Q: How can a small helical binder grip a surface that mixes aromatic rings, aliphatic side chains and positive charges? That is the problem posed by this site on a UpxY family transcription antiterminator from Mucilaginibacter.

The target sequence is: MELKWYAVYTRSRWEKKVVDHLNKANLENYCPLNKVLKDWSDRKKLVEEPLFRSYVFVRVSEKQMNAVRLVYGVVNFVYWLGKPAVISDKEIEIIKQFLVEYNNVKLEKAVIRIKDNIKIIKGPFKDMEGNVISLNKKKIKVLIPSLQYILTAEIEKDDVTVLERPNISNQ

The starting minibinder is: SRRKVLRFMLKLLDKIEKKGPTNHQDIQEIFQEFFEKLDEQGEFDLDELKEFHQLFNEFVENYGKDPKSYKEKIRRRLQ

The two are predicted to dock like this:
């Protein structure tokens, strides 16, 4: 039985509870958490919140899908093109790596239409995977094709050299 | 209630239809926004949320991007 990553909808604000229930059921899962800087009285504090509201990812075989549906707080699988949406292992790893590297990540629609002035641009770093679509001194954008989202984060001054853009080497 | 779920499904399909020619991502985003609002406002309990999502999956799976045809099916269920 082949294991694949699927997205499930959860009850609003139950993403972490669903993760706990999936863990108790021994079902491999992932809830991407975004570290967002919040104002707390006299200081700023990083707070972790789900990047994709009401989503959790599960890695299961087709035979296990009904068991996932029975997990408390799971509403159903997300469907794309009439089938449960499948996310590649590579795309899950990219999301994990992006969230380790960057805070305050934003979601953007990948493509609505070319006429809507939304462009998907391959990044200048071919060896870093075809999913980096834009990188400059202030922002990085990574495409997640299976979800049709772009992850966008701001690059702080100290982060500019992490990716070593060819055009930035003179900086 | 089943009738309430069907009425809200018609509202969702109206919203999708008004968007015009759309891709799958647009339909999913319209659904997500609509679904979250229903859940946060307490309009549906968990069983109703599951039924609503099941109707949406039926739409996506069998009717694709044709909300008009599915609306007719939902209307017949209300009669």
């Amino acid at each position: 039985m082949e294991l694949k990553w699927y997205a499930v909808y959860t009850r609003s604000r139950w993403e972490k509870k669903v993760v706990d229930h999936l863990n108790k059921a021994n079902l491999e899962n992932y809830c991407p958490l975004n570290k967002v800087l919040k104002d707390w009285s006299d200081r700023k504090k990083l707070v972790e919140e789900p990047l994709f509201r009401s989503y959790v990812f599960v890695r299961v075989s087709e035979k296990q899908m009904n068991a996932v549906r029975l997990v408390y707080g799971v509403v159903n699988f997300v469907y794309w093109l009439g089938k449960p949406a499948v996310i590649s292992d590579k795309e899950i790893e990219i999301i994990k790596q992006f969230l380790v590297e960057y805070n305050n990540v934003k979601l953007e629609k990948a493509v609505i239409r070319i006429k809507d002035n939304i462009k998907i641009i391959k990044g200048p770093f071919k060896d870093m995977e075809g999913n980096v679509i834009s990188l400059n001194k202030k922002k990085i954008k990574v495409l997640i094709p299976s979800l049709q989202y772009i992850l966008t984060a701001e690059i702080e001054k100290d982060d500019v050299t992490v990716l070593e853009r060819p055009n930035i080497s003179n900086q | 209630s089943r009738r309430k779920v069907l009425r809200f499904m018609l509202k969702l399909l109206d919203k999708i239809e008004k968007k015009g020619p759309t891709n799958h991502q647009d339909i999913q985003e319209i659904f997500q926004e609509f679904f979250e609002k229903l859940d946060e406002q307490g309009e549906f309990d968990l069983d109703e949320l599951k039924e609503f999502h099941q109707l949406f999956n039926e739409f996506v799976e069998n009717y694709g991007k044709d909300p008009k045809s599915y609306k007719e099916k939902i209307r017949r269920r209300l009669q």

A: It has to cover nonpolar surface while leaving polar groups with partners or access to water. Every structure and binding effect discussed here is a prediction, not a measurement.

Q: The first trial is F31L, in binder helix 2. What does Phe31 touch, and how does leucine fare?

A: The starting design, our baseline, has no reliable placement on the target, so its contacts are unknown. The replacement is predicted to be harmful and is dropped. The variant cannot be placed either, so contacts offer no explanation.

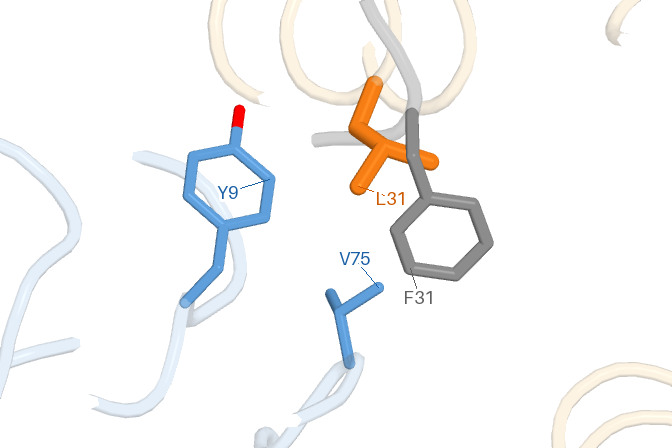
F31L near target Tyr9 and Val75, with the old binder laid onto the new pose, the old side chain gray, the new one orange and target residues blue. Throughout, dashed lines are the polar contacts of just the one model drawn; the text follows the consensus of the predictions, so the two can differ.

Q: What about L46P, in binder helix 3?

A: Leu46 also has no assignable contacts yet. Computed binding goes down, and leucine stays. The pose remains uncertain, though proline may disturb the helix.

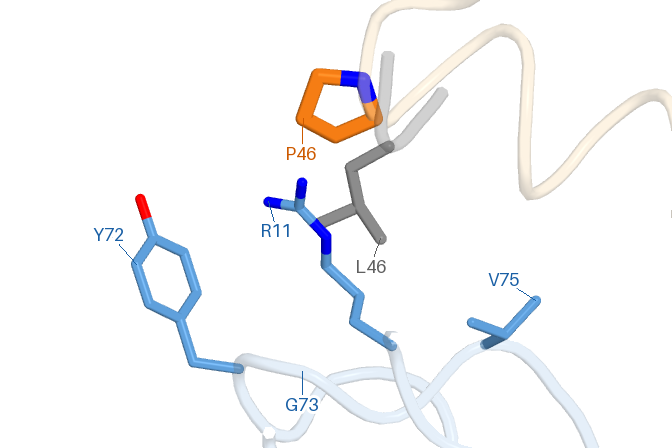
L46P beside target Arg11, Tyr72, Gly73 and Val75.

Q: And Q32M+E36Q, in helix 2?

A: Neither Gln32 nor Glu36 has a known partner. The modelled interface improves, and this becomes the baseline. A credible pose appears, with Met32 against target Tyr9 and Tyr55, and Gln36 against target Tyr9. Methionine plausibly suits those rings, and a neutral amide may be easier to bury than a carboxylate, but neither replacement can be credited alone.

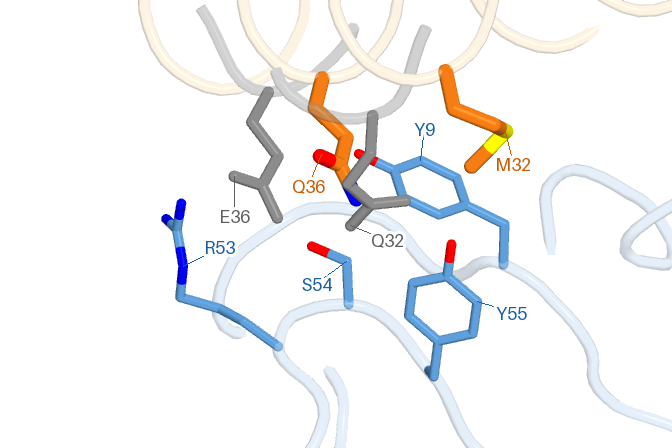
Q32M+E36Q with target Tyr9, Arg53, Ser54 and Tyr55.

Q: What does L46E do?

A: Leu46 now rests against target Tyr72 and Gly73. Predicted affinity is much lower with glutamate, so the baseline stands. The binder loses its defined pose, probably because a charge is costly on this nonpolar patch.

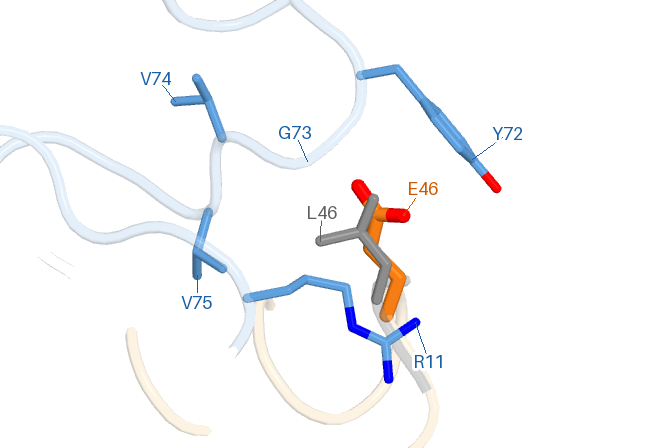
L46E near target Arg11, Tyr72, Gly73 and Val75.

Q: How does E29D, in helix 2, turn out?

A: Glu29 makes no consistent contact with the target. The replacement is computed to be favorable and is kept. Asp29 forms a salt bridge with target Lys109. Since the charge is unchanged, the shorter side chain probably positions it better.

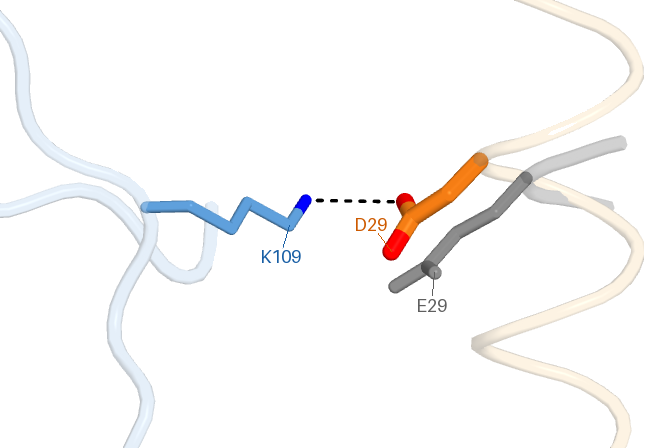
E29D with target Lys109.

Q: What happens with L46S?

A: Leu46 still covers target Tyr72 and Gly73. The modelled interface deteriorates sharply, and leucine is retained. No dependable pose remains. Serine is uncharged, so the fault it shares with glutamate is likely the loss of leucine's hydrophobic bulk.

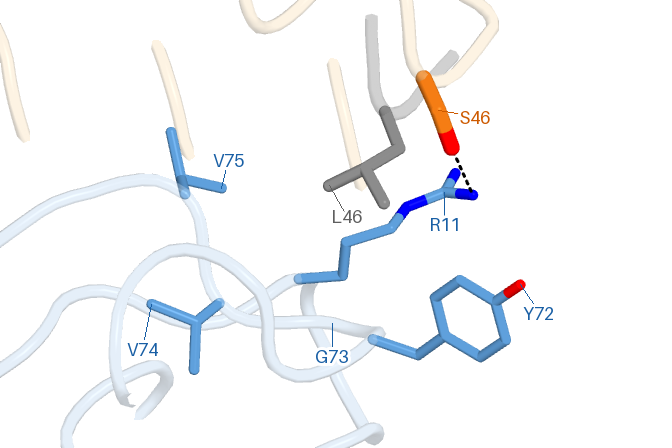
L46S near target Arg11, Tyr72, Gly73 and Val75.

Q: And K50E, a turn further along helix 3?

A: Lys50 lies against target Val75. The replacement is predicted to be very harmful and is discarded. The binder's placement becomes uncertain. Lysine's long hydrocarbon stem may cover the valine in a way glutamate cannot, though the charge reversal could also matter.

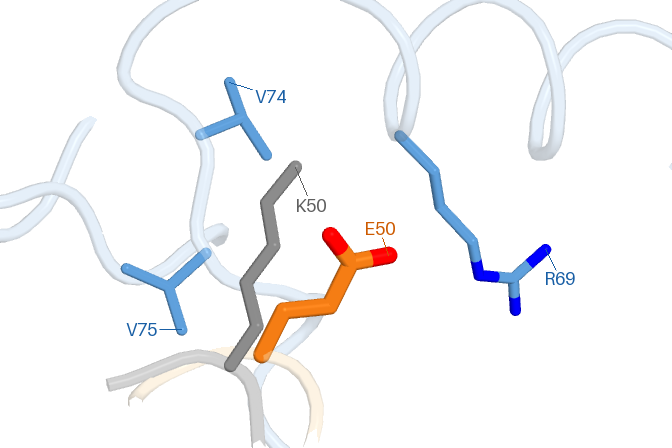
K50E with target Arg69, Val74 and Val75.

Q: M32G+L49N changes both helices. What follows?

A: Met32 contacts target Tyr9 and Tyr55, while Leu49 contacts target Arg11 and Val75. Computed binding goes down steeply, and neither replacement is kept. The variant has no trustworthy pose. Both changes remove nonpolar surface, and glycine can weaken a helix, but their effects cannot be separated.

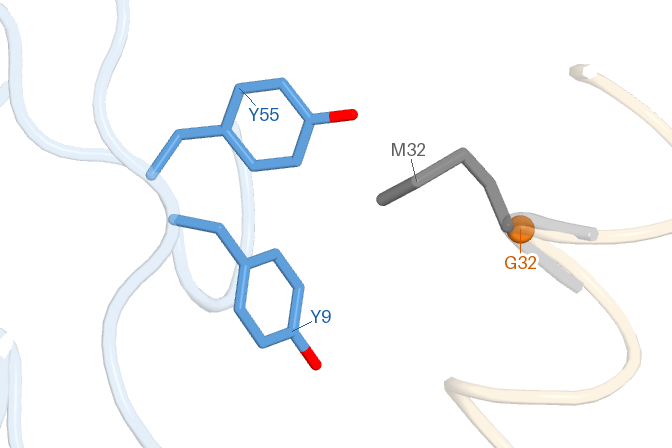
M32G near target Tyr9 and Tyr55, with the variant laid onto the earlier design's pose.

Q: What about E40Y, in helix 2?

A: Glu40 only grazes target Ser12 and Arg53. Predicted affinity is lower, so glutamate stays. Tyr40 brushes those residues and target Arg13. Meanwhile, target Arg11 loses its packing with binder Asp39 and Leu49 and its hydrogen bond to the backbone of binder Phe44. The ring may shift this region, and losing a negative charge near arginines may also cost something.

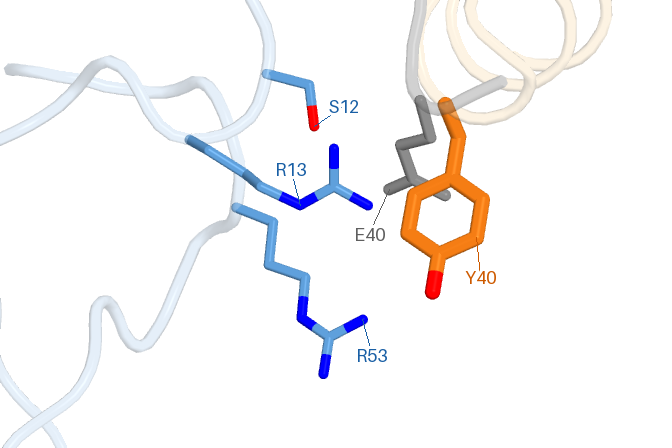
E40Y beside target Ser12, Arg13 and Arg53.

Q: How does the neighbouring replacement D39I fare?

A: Asp39 hydrogen-bonds to target Tyr9 and the backbone of target Ser12, and sits against target Arg11 and Ser12. Isoleucine is computed to be strongly unfavorable, leaving the baseline unchanged. The pose is no longer reliable, presumably because a branched hydrocarbon cannot supply those hydrogen bonds.

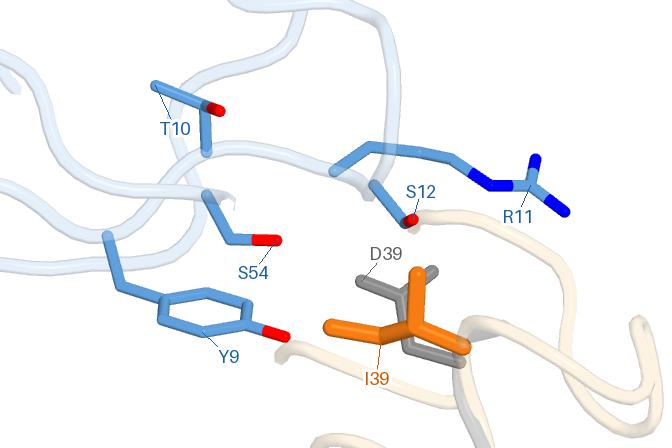
D39I near target Tyr9, Arg11 and Ser12, with the variant laid onto the earlier design's pose.

Q: What does E40A do?

A: Glu40 has just its glancing contact with target Ser12 and Arg53. Alanine is predicted to be harmful and is not adopted. It makes no lasting target contact. With both a large and a small neutral residue faring worse, the negative charge seems useful here.

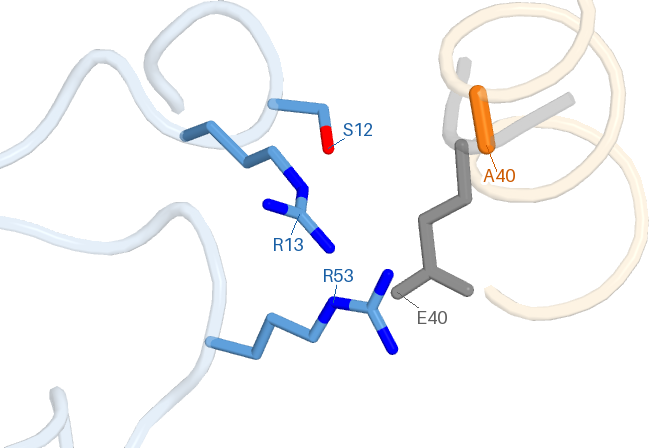
E40A beside target Ser12, Arg13 and Arg53.

Q: And H53F, in helix 3?

A: Binder His53 leans on target Val75 and Asn76. Computed binding goes up, and Phe53 joins the baseline. It touches the same residues, while binder Gln36 gains a hydrogen bond to the backbone of target Arg53. The less polar ring probably suits the valine better and may subtly reseat the binder.

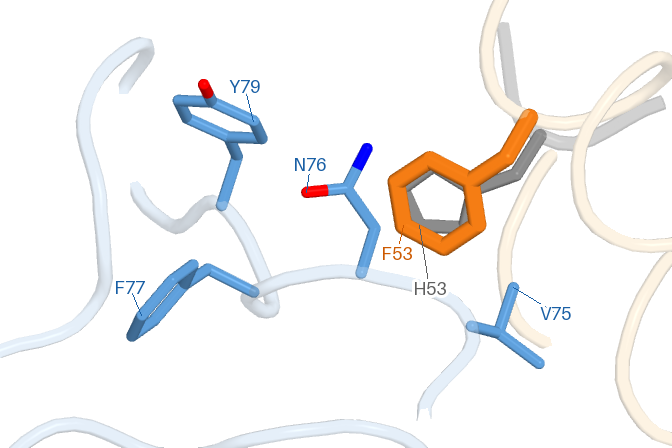
H53F with target Val75, Asn76, Phe77 and Tyr79.

Q: What comes of E51A, in the same helix?

A: Glu51 has no steady partner on the target. The replacement is predicted to be harmless but brings no clear gain, so the baseline stays. Ala51 has no partner either, which fits a position outside the interface.

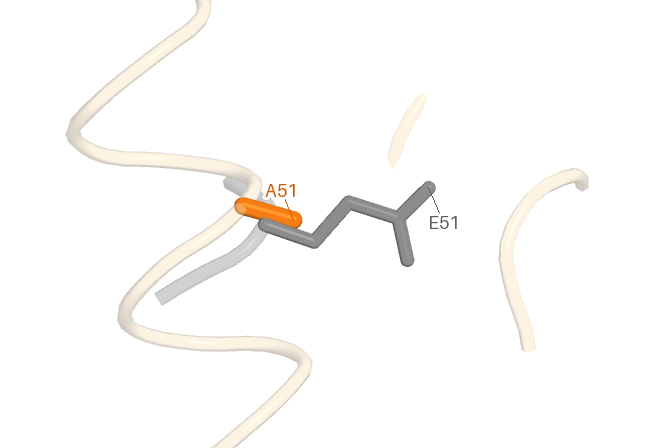
E51A, with no target residue close enough to be drawn.

Q: How about D39E?

A: Asp39 hydrogen-bonds to target Tyr9 and the target's Ser12 backbone, nestling against both residues and target Arg11. Predicted affinity is far lower, and aspartate remains. Glu39 keeps the hydrogen bonds but packs only against target Ser12. Binder Gln36 also loses its bond to target Arg53, and binder Leu49 its contact with target Arg11. The extra methylene likely preserves the hydrogen bonds at the expense of the surrounding fit.

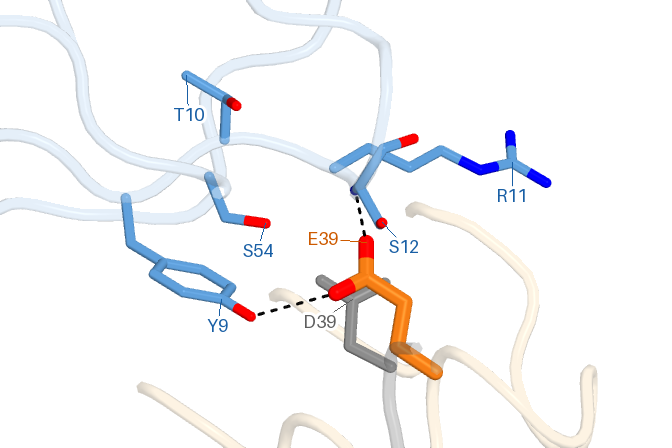
D39E near target Tyr9, Arg11 and Ser12.

Q: What happens with H24I, in helix 2?

A: His24 touches target Leu81. The replacement is predicted to be helpful and is carried forward. Ile24 meets the same leucine, plausibly as a better hydrophobic match. Nearby, binder Gln28 switches its hydrogen bond from the backbone of target Tyr79 to that of target Leu81, which may contribute.

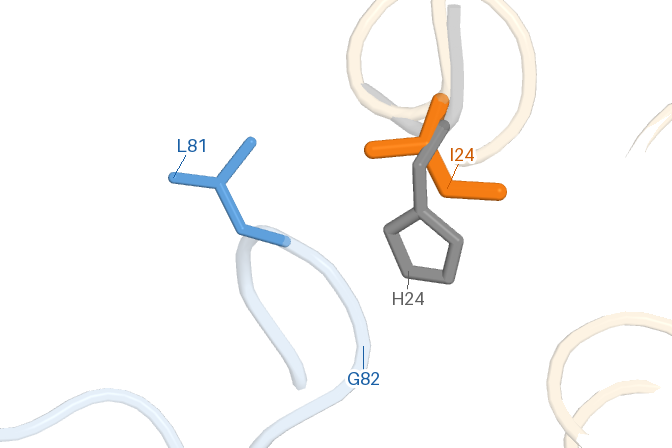
H24I beside target Leu81 and Gly82.

Q: Which design comes out best overall?

A: The one carrying H24I+E29D+Q32M+E36Q+H53F. Its predicted binding is far better than that of the start, and its interface is modelled with confidence.

Its sequence is: SRRKVLRFMLKLLDKIEKKGPTNIQDIQDIFMEFFQKLDEQGEFDLDELKEFFQLFNEFVENYGKDPKSYKEKIRRRLQ

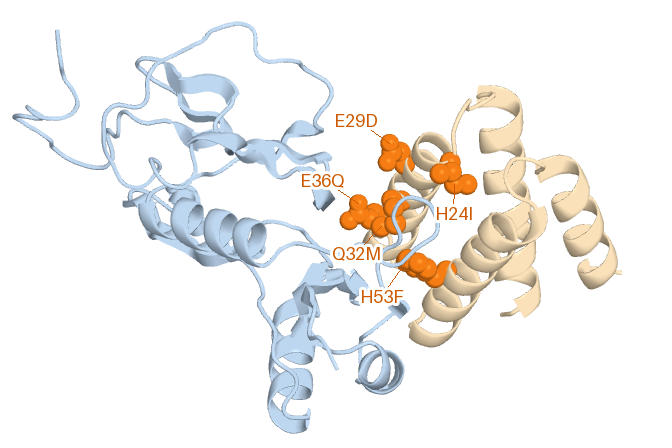
The final complex, with the target pale blue, the binder pale orange and side chains that differ from the start as orange spheres.

Q: So what does this target want from a binder?

A: The predictions favor nonpolar packing from two helices. On binder helix 2, Ile24 meets target Leu81, Met32 meets target Tyr9 and Tyr55, and Phe35 meets target Tyr9 and Val75. On binder helix 3, Leu46 covers target Tyr72 and Gly73, while Leu49, Lys50 and Phe53 gather around target Val75.

They also favor well-placed polar groups on the binder: short acids at 29, for target Lys109, and at 39, for target Tyr9 and Ser12; an amide at 36; and Glu40, which forms a salt bridge with target Arg53 in the final model. Binder Gln25, Gln28 and Asn57 engage the target's Tyr79 to Leu81 stretch, though they, like binder Phe35, are untested by replacement.

The predictions argue against making the binder's packing leucines or methionine small or polar, reversing the charge at 50, removing it at 40, or giving position 39 a hydrophobic side chain or even a slightly longer acid.